# Nanobody variants against a four-helix bundle copper-binding protein

Target, a four-helix bundle copper-binding protein from Pseudomonadota (possibly one domain of it): MPGVRQTAALQGCIVDCLECYSLCKQEAMNRCLEAGGPHVRPDHFRLMDDCAGICRTAADFMLSSSSFYPKVCAVCAEICDACAQSCEDIGGMDDCARACRGCAQSCRRLELPPSRGQRFG

Starting nanobody: QVQLVESGGGMVQPGGSLRLSCAASGFTPGVSLESWVRRAPGKGPEWVSYILDGFGIIDYADSVKGRFTISRDNAKNTLYLQMNSLKPEDTALYYCARIFPKKWEDGRDIWGQGTQVTVSS

Folding the sequences together gives this model.
């Protein structure tokens, strides 16, 4: 039970990161560029690019079983929240905002290692 | 509603082969992780294999590497587990699962009811 639950959480985070990466990259480089205006404001566009990049990186670290993936997930969660907020402020980017919010939540569950106190108490 | 149905379990002698199927209904496209998990008598659940849909990434538990092969038929929306060189310790109830991206509309993971595999002489 605990082993399967931890595996499911990790696999879920990988899926969320890859979905967020794919969606953010596709939306930024296609729909946002074509729409112009607020969709290509430098602050918003950088967040979209940052989010795509960190989500791909986080997935790579988790797939490789890197001991550093909790730290990468912590950064990923922060960037995803900022990107989601930017998408929500602009409007018309609901799919991207949802993916970023979901990814941030999944990454936060993995940014801390299991507590050693719970094994003894 | 979306459901997963496993089939293909049964009794087989050591060294034999079985192919498990997991048919899915009502699924939408996108990133998903499809997996097999087994539960042996008196033991907790054990992850067996996964395929990361859309990325062609496949992995196996050490205990089944070289003997089991996971695959997918996209046209039939069906996941397979080919099990060769079966051993008595492979005796278990085998479940398939699909893990979808977490969004504010949560339907994250879906599980089948399981199919029994029994390896004995």
């Amino acid at each position: 039970m605990p082993g399967v639950r931890q595996t499911a959480a990790l696999q879920g985070c990988i899926v969320d990161c890859l979905e967020c990466y794919s969606l953010c990259k596709q939306e930024a480089m296609n729909r946002c560029l074509e729409a112009g205006g607020p969709h290509v404001r430098p602050d918003h566009f950088r967040l979209m690019d940052d989010c795509a990049g960190i989500c791909r990186t986080a997935a790579d670290f988790m797939l490789s079983s890197s001991s550093f993936y909790p730290k990468v997930c912590a950064v990923c969660a922060e960037i995803c929240d900022a990107c989601a907020q930017s998408c929500e402020d602009i409007g018309g980017m609901d799919d991207c905002a949802r993916a970023c919010r979901g990814c941030a939540q999944s990454c936060r569950r993995l940014e801390l290692p299991p507590s050693r106190g719970q094994r003894f108490g | 509603q979306v459901q997963l149905v496993e089939s293909g379990g049964g009794m087989v002698q050591p060294g034999g082969s079985l192919r498990l199927s997991c048919a899915a209904s009502g699924f939408t496209p996108g990133v998903s992780l499809e997996s097999w998990v087994r539960r042996a008598p008196g033991k907790g659940p054990e992850w067996v294999s996964y395929i990361l849909d859309g990325f062609g990434i496949i992995d196996y538990a050490d205990s089944v590497k070289g003997r089991f092969t996971i695959s997918r038929d996209n046209a039939k929306n069906t996941l397979y587990l080919q099990m060769n060189s079966l051993k008595p310790e492979d005796t278990a109830l085998y479940y398939c699962a699909r893990i979808f991206p977490k969004k504010w509309e949560d339907g994250r993971d879906i599980w089948g009811q399981g199919t029994q595999v029994t390896v004995s002489s």

The site is mostly helical. Binder residues V31 and L33 (CDR1), L52, F55 and I57 (CDR2) and P101 (CDR3) cover a hydrophobic patch formed by target V15, L18 and L63. Beside it, CDR3 meets the target's acidic D16 and E19, while framework residues P45 and W47 rest near the target's N-terminus. Numbering is sequential along each chain and follows no antibody scheme.

All structures and binding effects here, however plausible, are computed rather than measured. Each mutant is made from the running best, initially the starting nanobody, and compared with it.

1. K103→Y replaces a CDR3 lysine that lies against target E19 and forms a salt bridge with it. The modelled interface deteriorates sharply, and the mutation is dropped. The model cannot place this mutant reliably, so no contacts show whether the lost charge, the added bulk or something else is responsible.

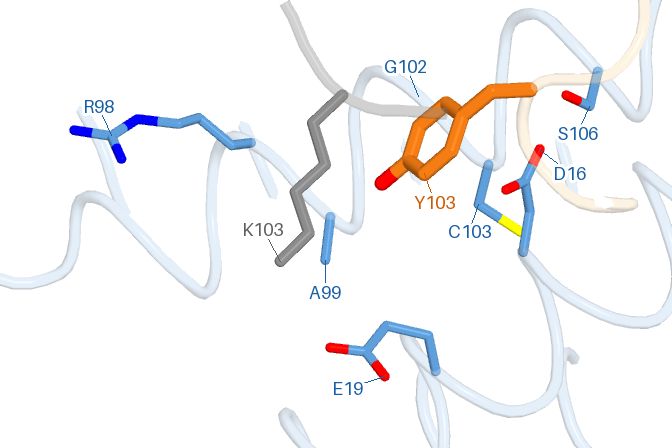
K103→Y laid onto the earlier design's pose near target E19, R98 and A99, with the old side chain gray, the new one orange and target residues blue. Each close-up shows one of several predicted models, with close polar atoms joined by dashes; a bond that most other predictions lack is treated as absent in the text.

2. R108→N changes a CDR3 arginine that rests on target G12, forms a salt bridge with D16 and hydrogen-bonds to S106. This is expected to hurt badly, and arginine stays. The mutant's pose is uncertain, but a short, neutral asparagine probably cannot span those three partners or offset the charge of D16.

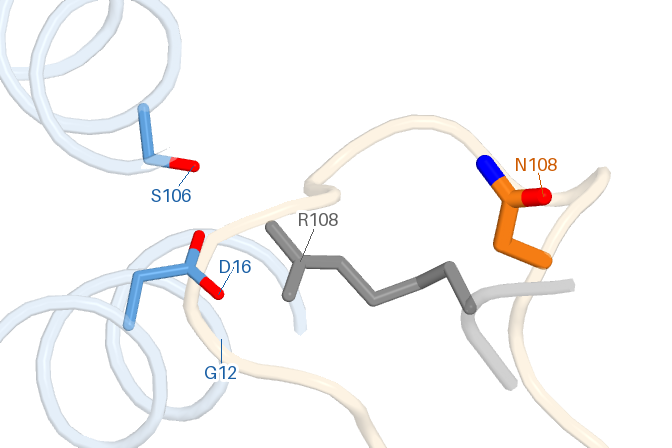
R108→N laid onto the earlier design's pose, beside target G12, D16 and S106.

3. L52→I alters a CDR2 leucine that sits against target L18. By the model, the mutant is far more likely to bind, and it becomes the running best. Isoleucine keeps the L18 contact, while binder F55 gains target Y21 and binder P45 loses target M1. Branching closer to the backbone may settle CDR2 so that the F55 ring lies more fully against the helix.

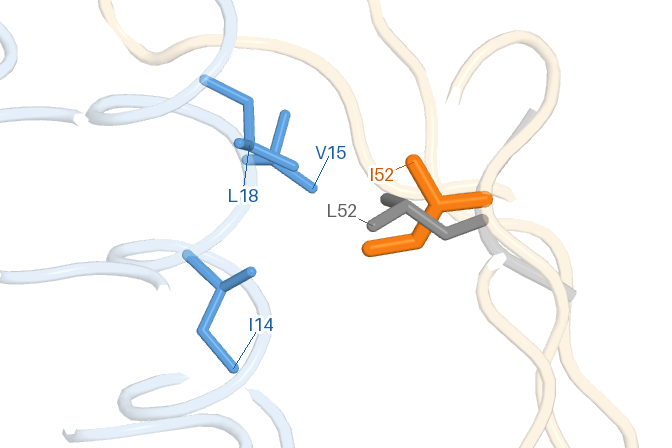
L52→I with target I14, V15 and L18.

4. Y50→T removes a CDR2 ring that leans on target Q11 in the running best. The mutation is predicted to be harmful and is not kept. Threonine only grazes Q11, and although binder I99 picks up that residue, framework P45 and W47 lose target V4 and T7. The bulky tyrosine may help seat this edge of the nanobody.

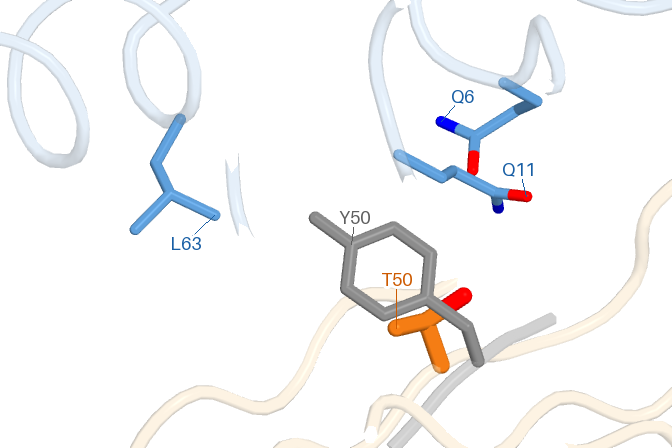
Y50→T with target Q6, Q11 and L63.

5. L33→Y and R108→P come together. The CDR1 leucine touches target Q11 and V15, and the arginine engages target G12, D16 and S106. The modelled interface deteriorates, leaving the running best unchanged. Y33 keeps both contacts and adds a hydrogen bond to target Q6, but P108 has no lasting contact, and binder P45, W47 and Y50 lose theirs. Losing the arginine's polar network plausibly outweighs the new bond, though the two effects cannot be separated.

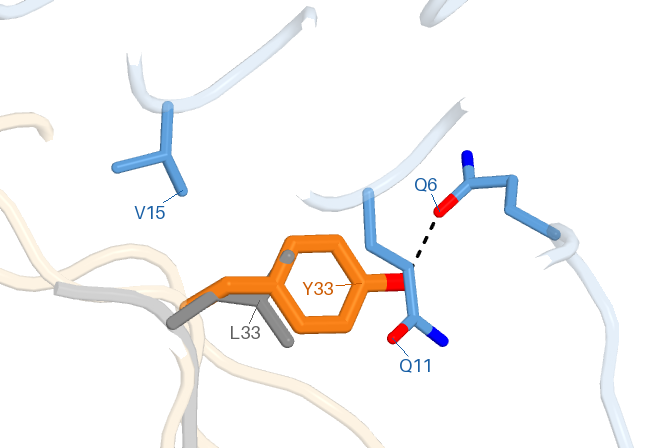
L33→Y with target Q6, Q11 and V15.

6. L33→Y is now paired with F55→P. The leucine lies on target Q11 and V15, and the CDR2 phenylalanine on target L18 and Y21. The pair is expected to hurt severely and is discarded. Y33 hydrogen-bonds to Q11, which binder I99 also reaches, but P55 scarcely meets L18, and binder P45, W47 and Y50 again lose contacts. The missing aromatic cover is a likely cause, although Y33 may share the blame.

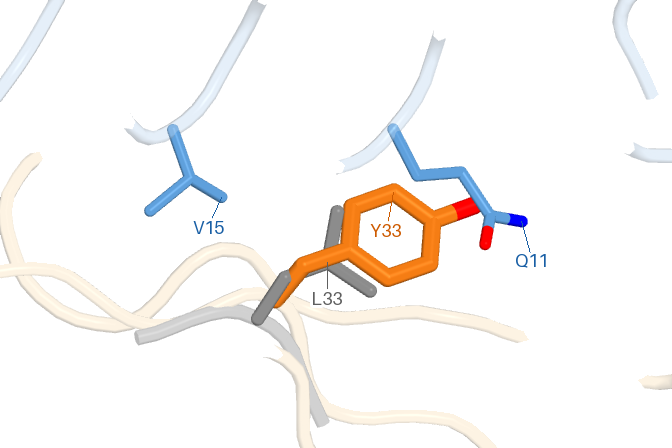
L33→Y with target Q11 and V15.

7. I99→P and K103→F both fall in CDR3. The isoleucine only skims target A8, Q11, G12 and V15, whereas the lysine now lies along target R98 and A99 as well as pairing with E19. The model rates this mutant much less likely to bind, and neither mutation is kept. No dependable pose emerges. Proline could distort the base of the loop, and phenylalanine offers E19 no polar partner, so either may contribute.

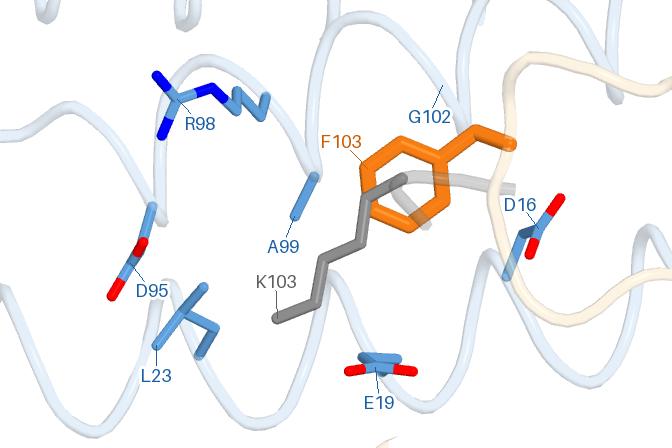
K103→F with target E19, L23, R98 and A99.

8. F55→S on its own removes the ring that covers target L18 and Y21. It is predicted to be very harmful, so phenylalanine remains. The model finds no convincing placement for the mutant. A small, polar serine presumably leaves these hydrophobic side chains exposed, which suggests that F55 is an anchor.

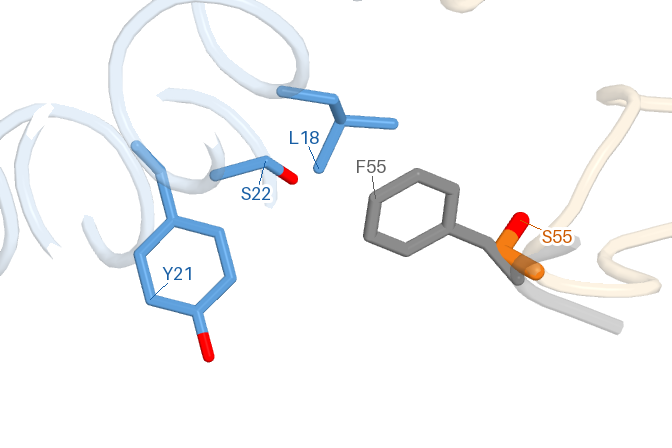
F55→S laid onto the earlier design's pose, beside target L18, Y21 and S22.

9. K102→R changes a CDR3 lysine that bonds to target D16 through its backbone, touches G102 and Q105, and sits near the like-charged R109. The mutation is predicted to be harmless but brings no clear gain, and the running best stands. Arginine keeps these contacts and adds a hydrogen bond to target S106. The backbone bond, which either residue can supply, may matter more than the tip of the side chain.

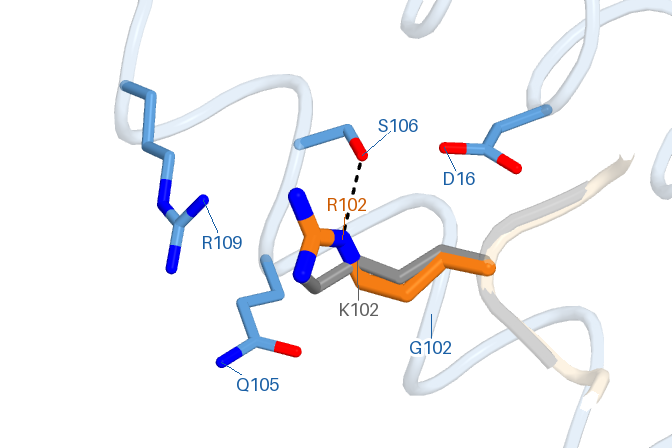
K102→R with target D16, G102, Q105, S106 and R109.

10. V31→Y and I57→V enlarge one side chain and trim another. V31 nestles among target V15, L18 and E19, with a backbone hydrogen bond to E19, and I57 touches target L63. The modelled interface deteriorates greatly, and both mutations are dropped. The resulting pose is too uncertain to read. Tyrosine may be too large for the valine's space, but a cost from shortening I57 cannot be excluded.

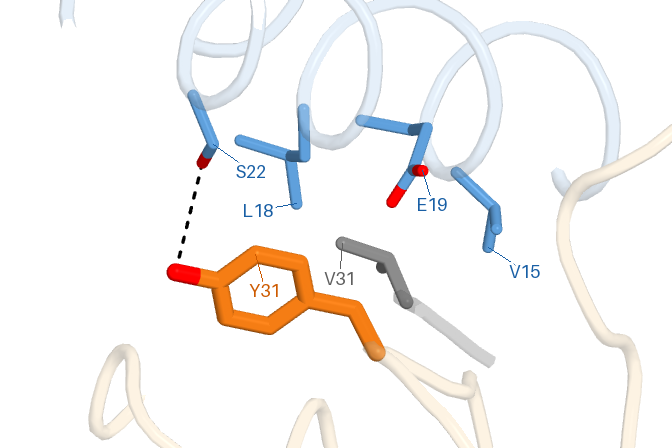
V31→Y with target V15, L18, E19 and S22.

11. K103→Y returns, this time in a nanobody carrying I52, where the lysine pairs with target E19 and touches R98 and A99. Here it is expected to help, and the mutant becomes the running best. Tyrosine contacts all three and replaces the salt bridge with a hydrogen bond to E19. Its ring probably suits this surface while its hydroxyl satisfies the acid. Only L52→I separates this from mutant 1, so the effect appears to depend on how the rest of the nanobody is seated.

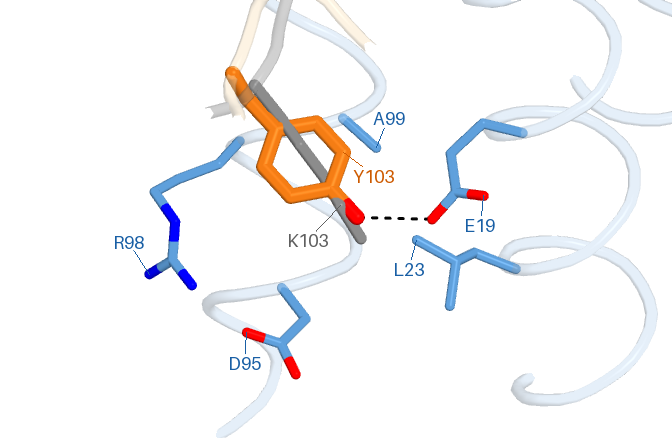
K103→Y with target E19, L23, D95, R98 and A99.

12. P101→A and R108→L alter two CDR3 contacts. The proline rests on target V15 and E19, and the arginine bonds to target D16, S106 and the backbone of G12. Together they are predicted to be strongly harmful, and neither is retained. The pose shifts: A101 keeps only E19, L108 finds no stable partner, and binder K102 loses target Q105. Leucine cannot make the arginine's polar bonds and alanine covers less surface, so both may contribute.

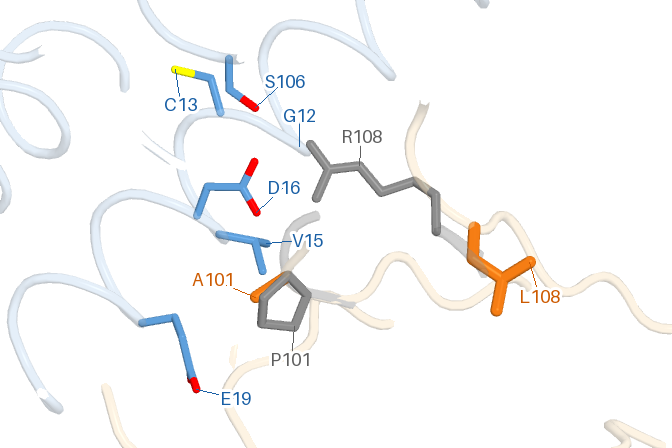
P101→A and R108→L with target G12, V15, D16, E19 and S106.

13. Y50→D accompanies P101→I. The tyrosine by now only brushes target Q11 and L63, while the proline sits on target V15 and E19. Binding is far less likely by the model, and the running best is unchanged. Without a reliable pose, the cause is open. Aspartate brings charge near the hydrophobic patch, and isoleucine removes a backbone constraint that may shape CDR3.

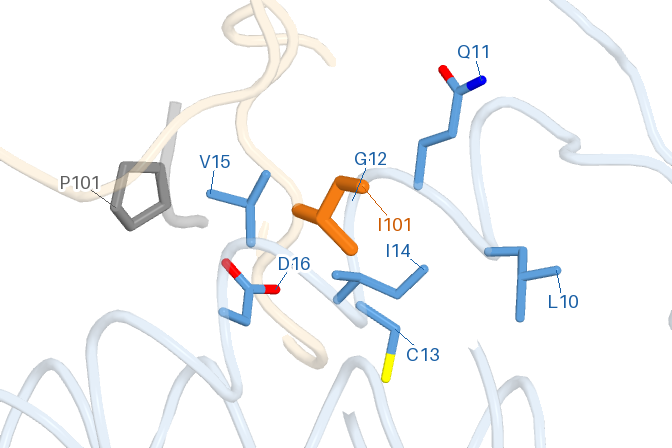
P101→I laid onto the earlier design's pose, near target Q11, G12, V15 and D16.

14. L33→T and F55→V shrink two hydrophobic residues, the first on target Q11 and V15 and the second on target L18 and Y21. The combination is expected to hurt a great deal and is set aside. The model does not settle on a trustworthy complex. Thinner cover of the hydrophobic patch would fit mutant 8, although the threonine's share is unknown.

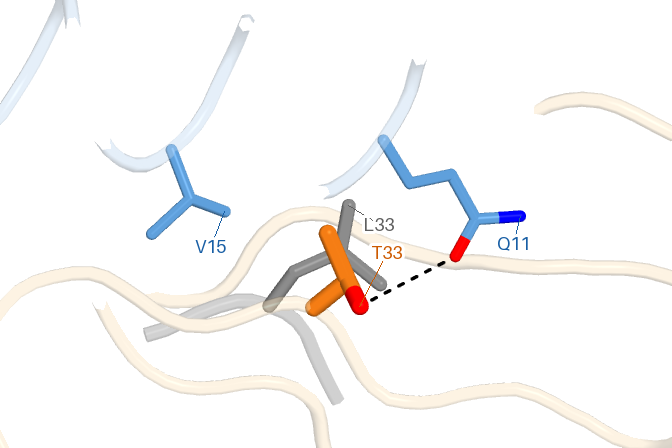
L33→T with target Q11 and V15.

15. F100→S and W104→H replace two CDR3 aromatics. F100 lightly touches target V15 and D16, and W104 has no persistent target contact in the running best. The modelled interface improves, and both mutations are carried forward. S100 still only grazes V15 and D16, H104 just reaches target E19, and binder I99 gains a contact with V15. Smaller side chains may let the loop sit closer, but the new residues' own contacts explain little, and neither can be credited alone.

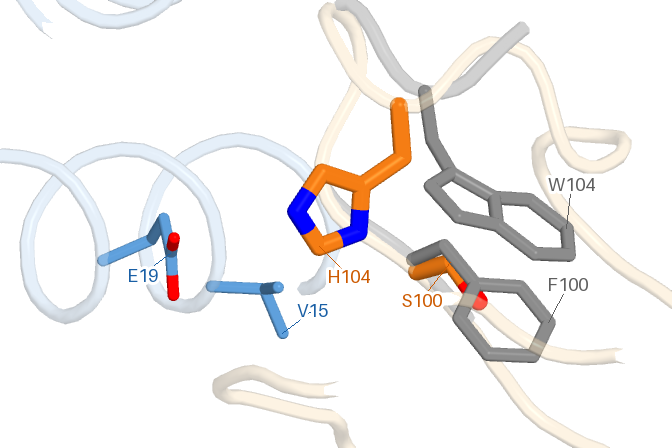
F100→S and W104→H with target V15 and E19.

16. F55→I is combined with Y103→R. The phenylalanine covers target L18 and Y21, while the tyrosine hydrogen-bonds to target E19 and lies along R98 and A99. The pair is predicted to be highly harmful, so the running best stands. I55 reaches only L18. R103 forms salt bridges with target E19 and D95 but sits near the positive R98. Binder V31 loses its hold on E19, and new contacts appear with R119 and F120 in the target's tail. The lost ring and the charge repulsion could each outweigh these additions.

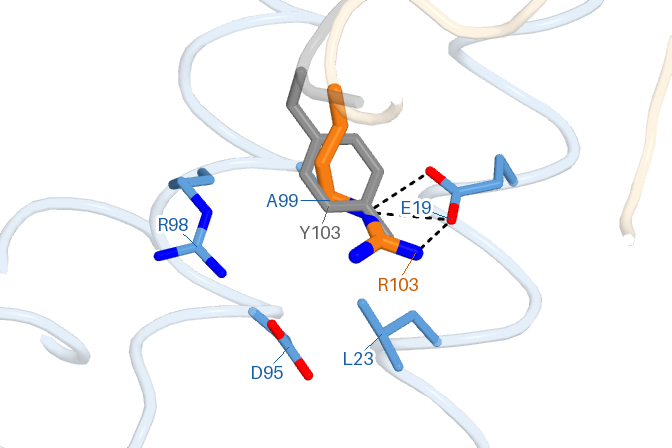
Y103→R with target E19, D95, R98 and A99.

17. K102→Q neutralizes the lysine that touches target G102 and Q105 and bonds to D16 through its backbone. The modelled interface is essentially unchanged, and lysine is retained. Glutamine preserves the backbone bond and hydrogen-bonds to target Q105 and R109. As in mutant 9, extra side-chain bonds seem to add little, perhaps because they compete with water.

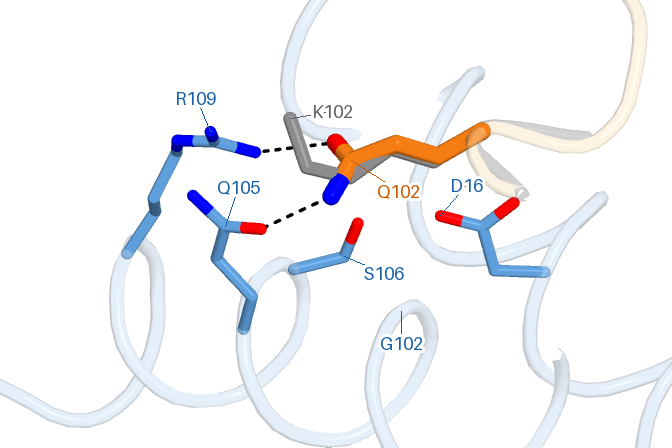
K102→Q with target D16, G102, Q105, S106 and R109.

The best design overall is mutant 15, which carries L52→I, F100→S, K103→Y and W104→H. Its interface is confidently predicted, and by the model it is far more likely to bind than the starting nanobody.

Final sequence: QVQLVESGGGMVQPGGSLRLSCAASGFTPGVSLESWVRRAPGKGPEWVSYIIDGFGIIDYADSVKGRFTISRDNAKNTLYLQMNSLKPEDTALYYCARISPKYHEDGRDIWGQGTQVTVSS

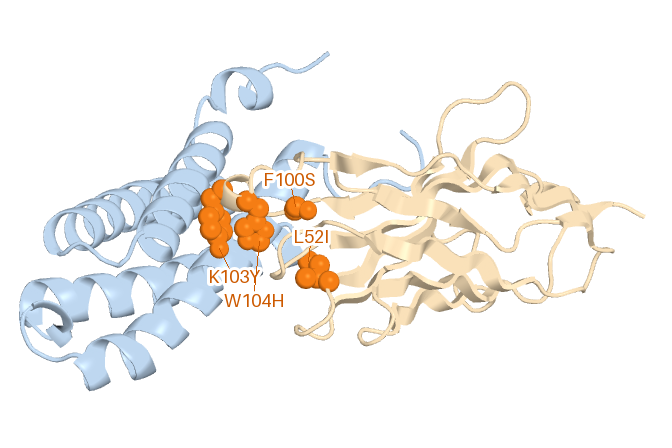
The whole final complex, with the target pale blue, the binder pale orange and the side chains that differ from the start shown as orange spheres.

Against this target, the predictions favor close hydrophobic cover of V15, L18 and Y21. The clearest preferences on the binder are isoleucine at 52 and phenylalanine at 55. Binder V31, L33, I57, I99 and P101 complete the nonpolar face and look worth keeping, though each is changed only in pairs. Tyrosine is preferred to threonine at binder position 50.

At the acidic edge, the predictions favor binder R108 for reaching target G12, D16 and S106 and, provided I52 is present, binder Y103 against target E19, R98 and A99. Binder position 102 appears to work mainly through its backbone and accepts lysine, arginine or glutamine, while the smaller pair S100 and H104 is preferred to the original large aromatics. The model argues against removing the F55 ring, replacing R108 with a shorter neutral residue, or trading either for extra polar contacts elsewhere.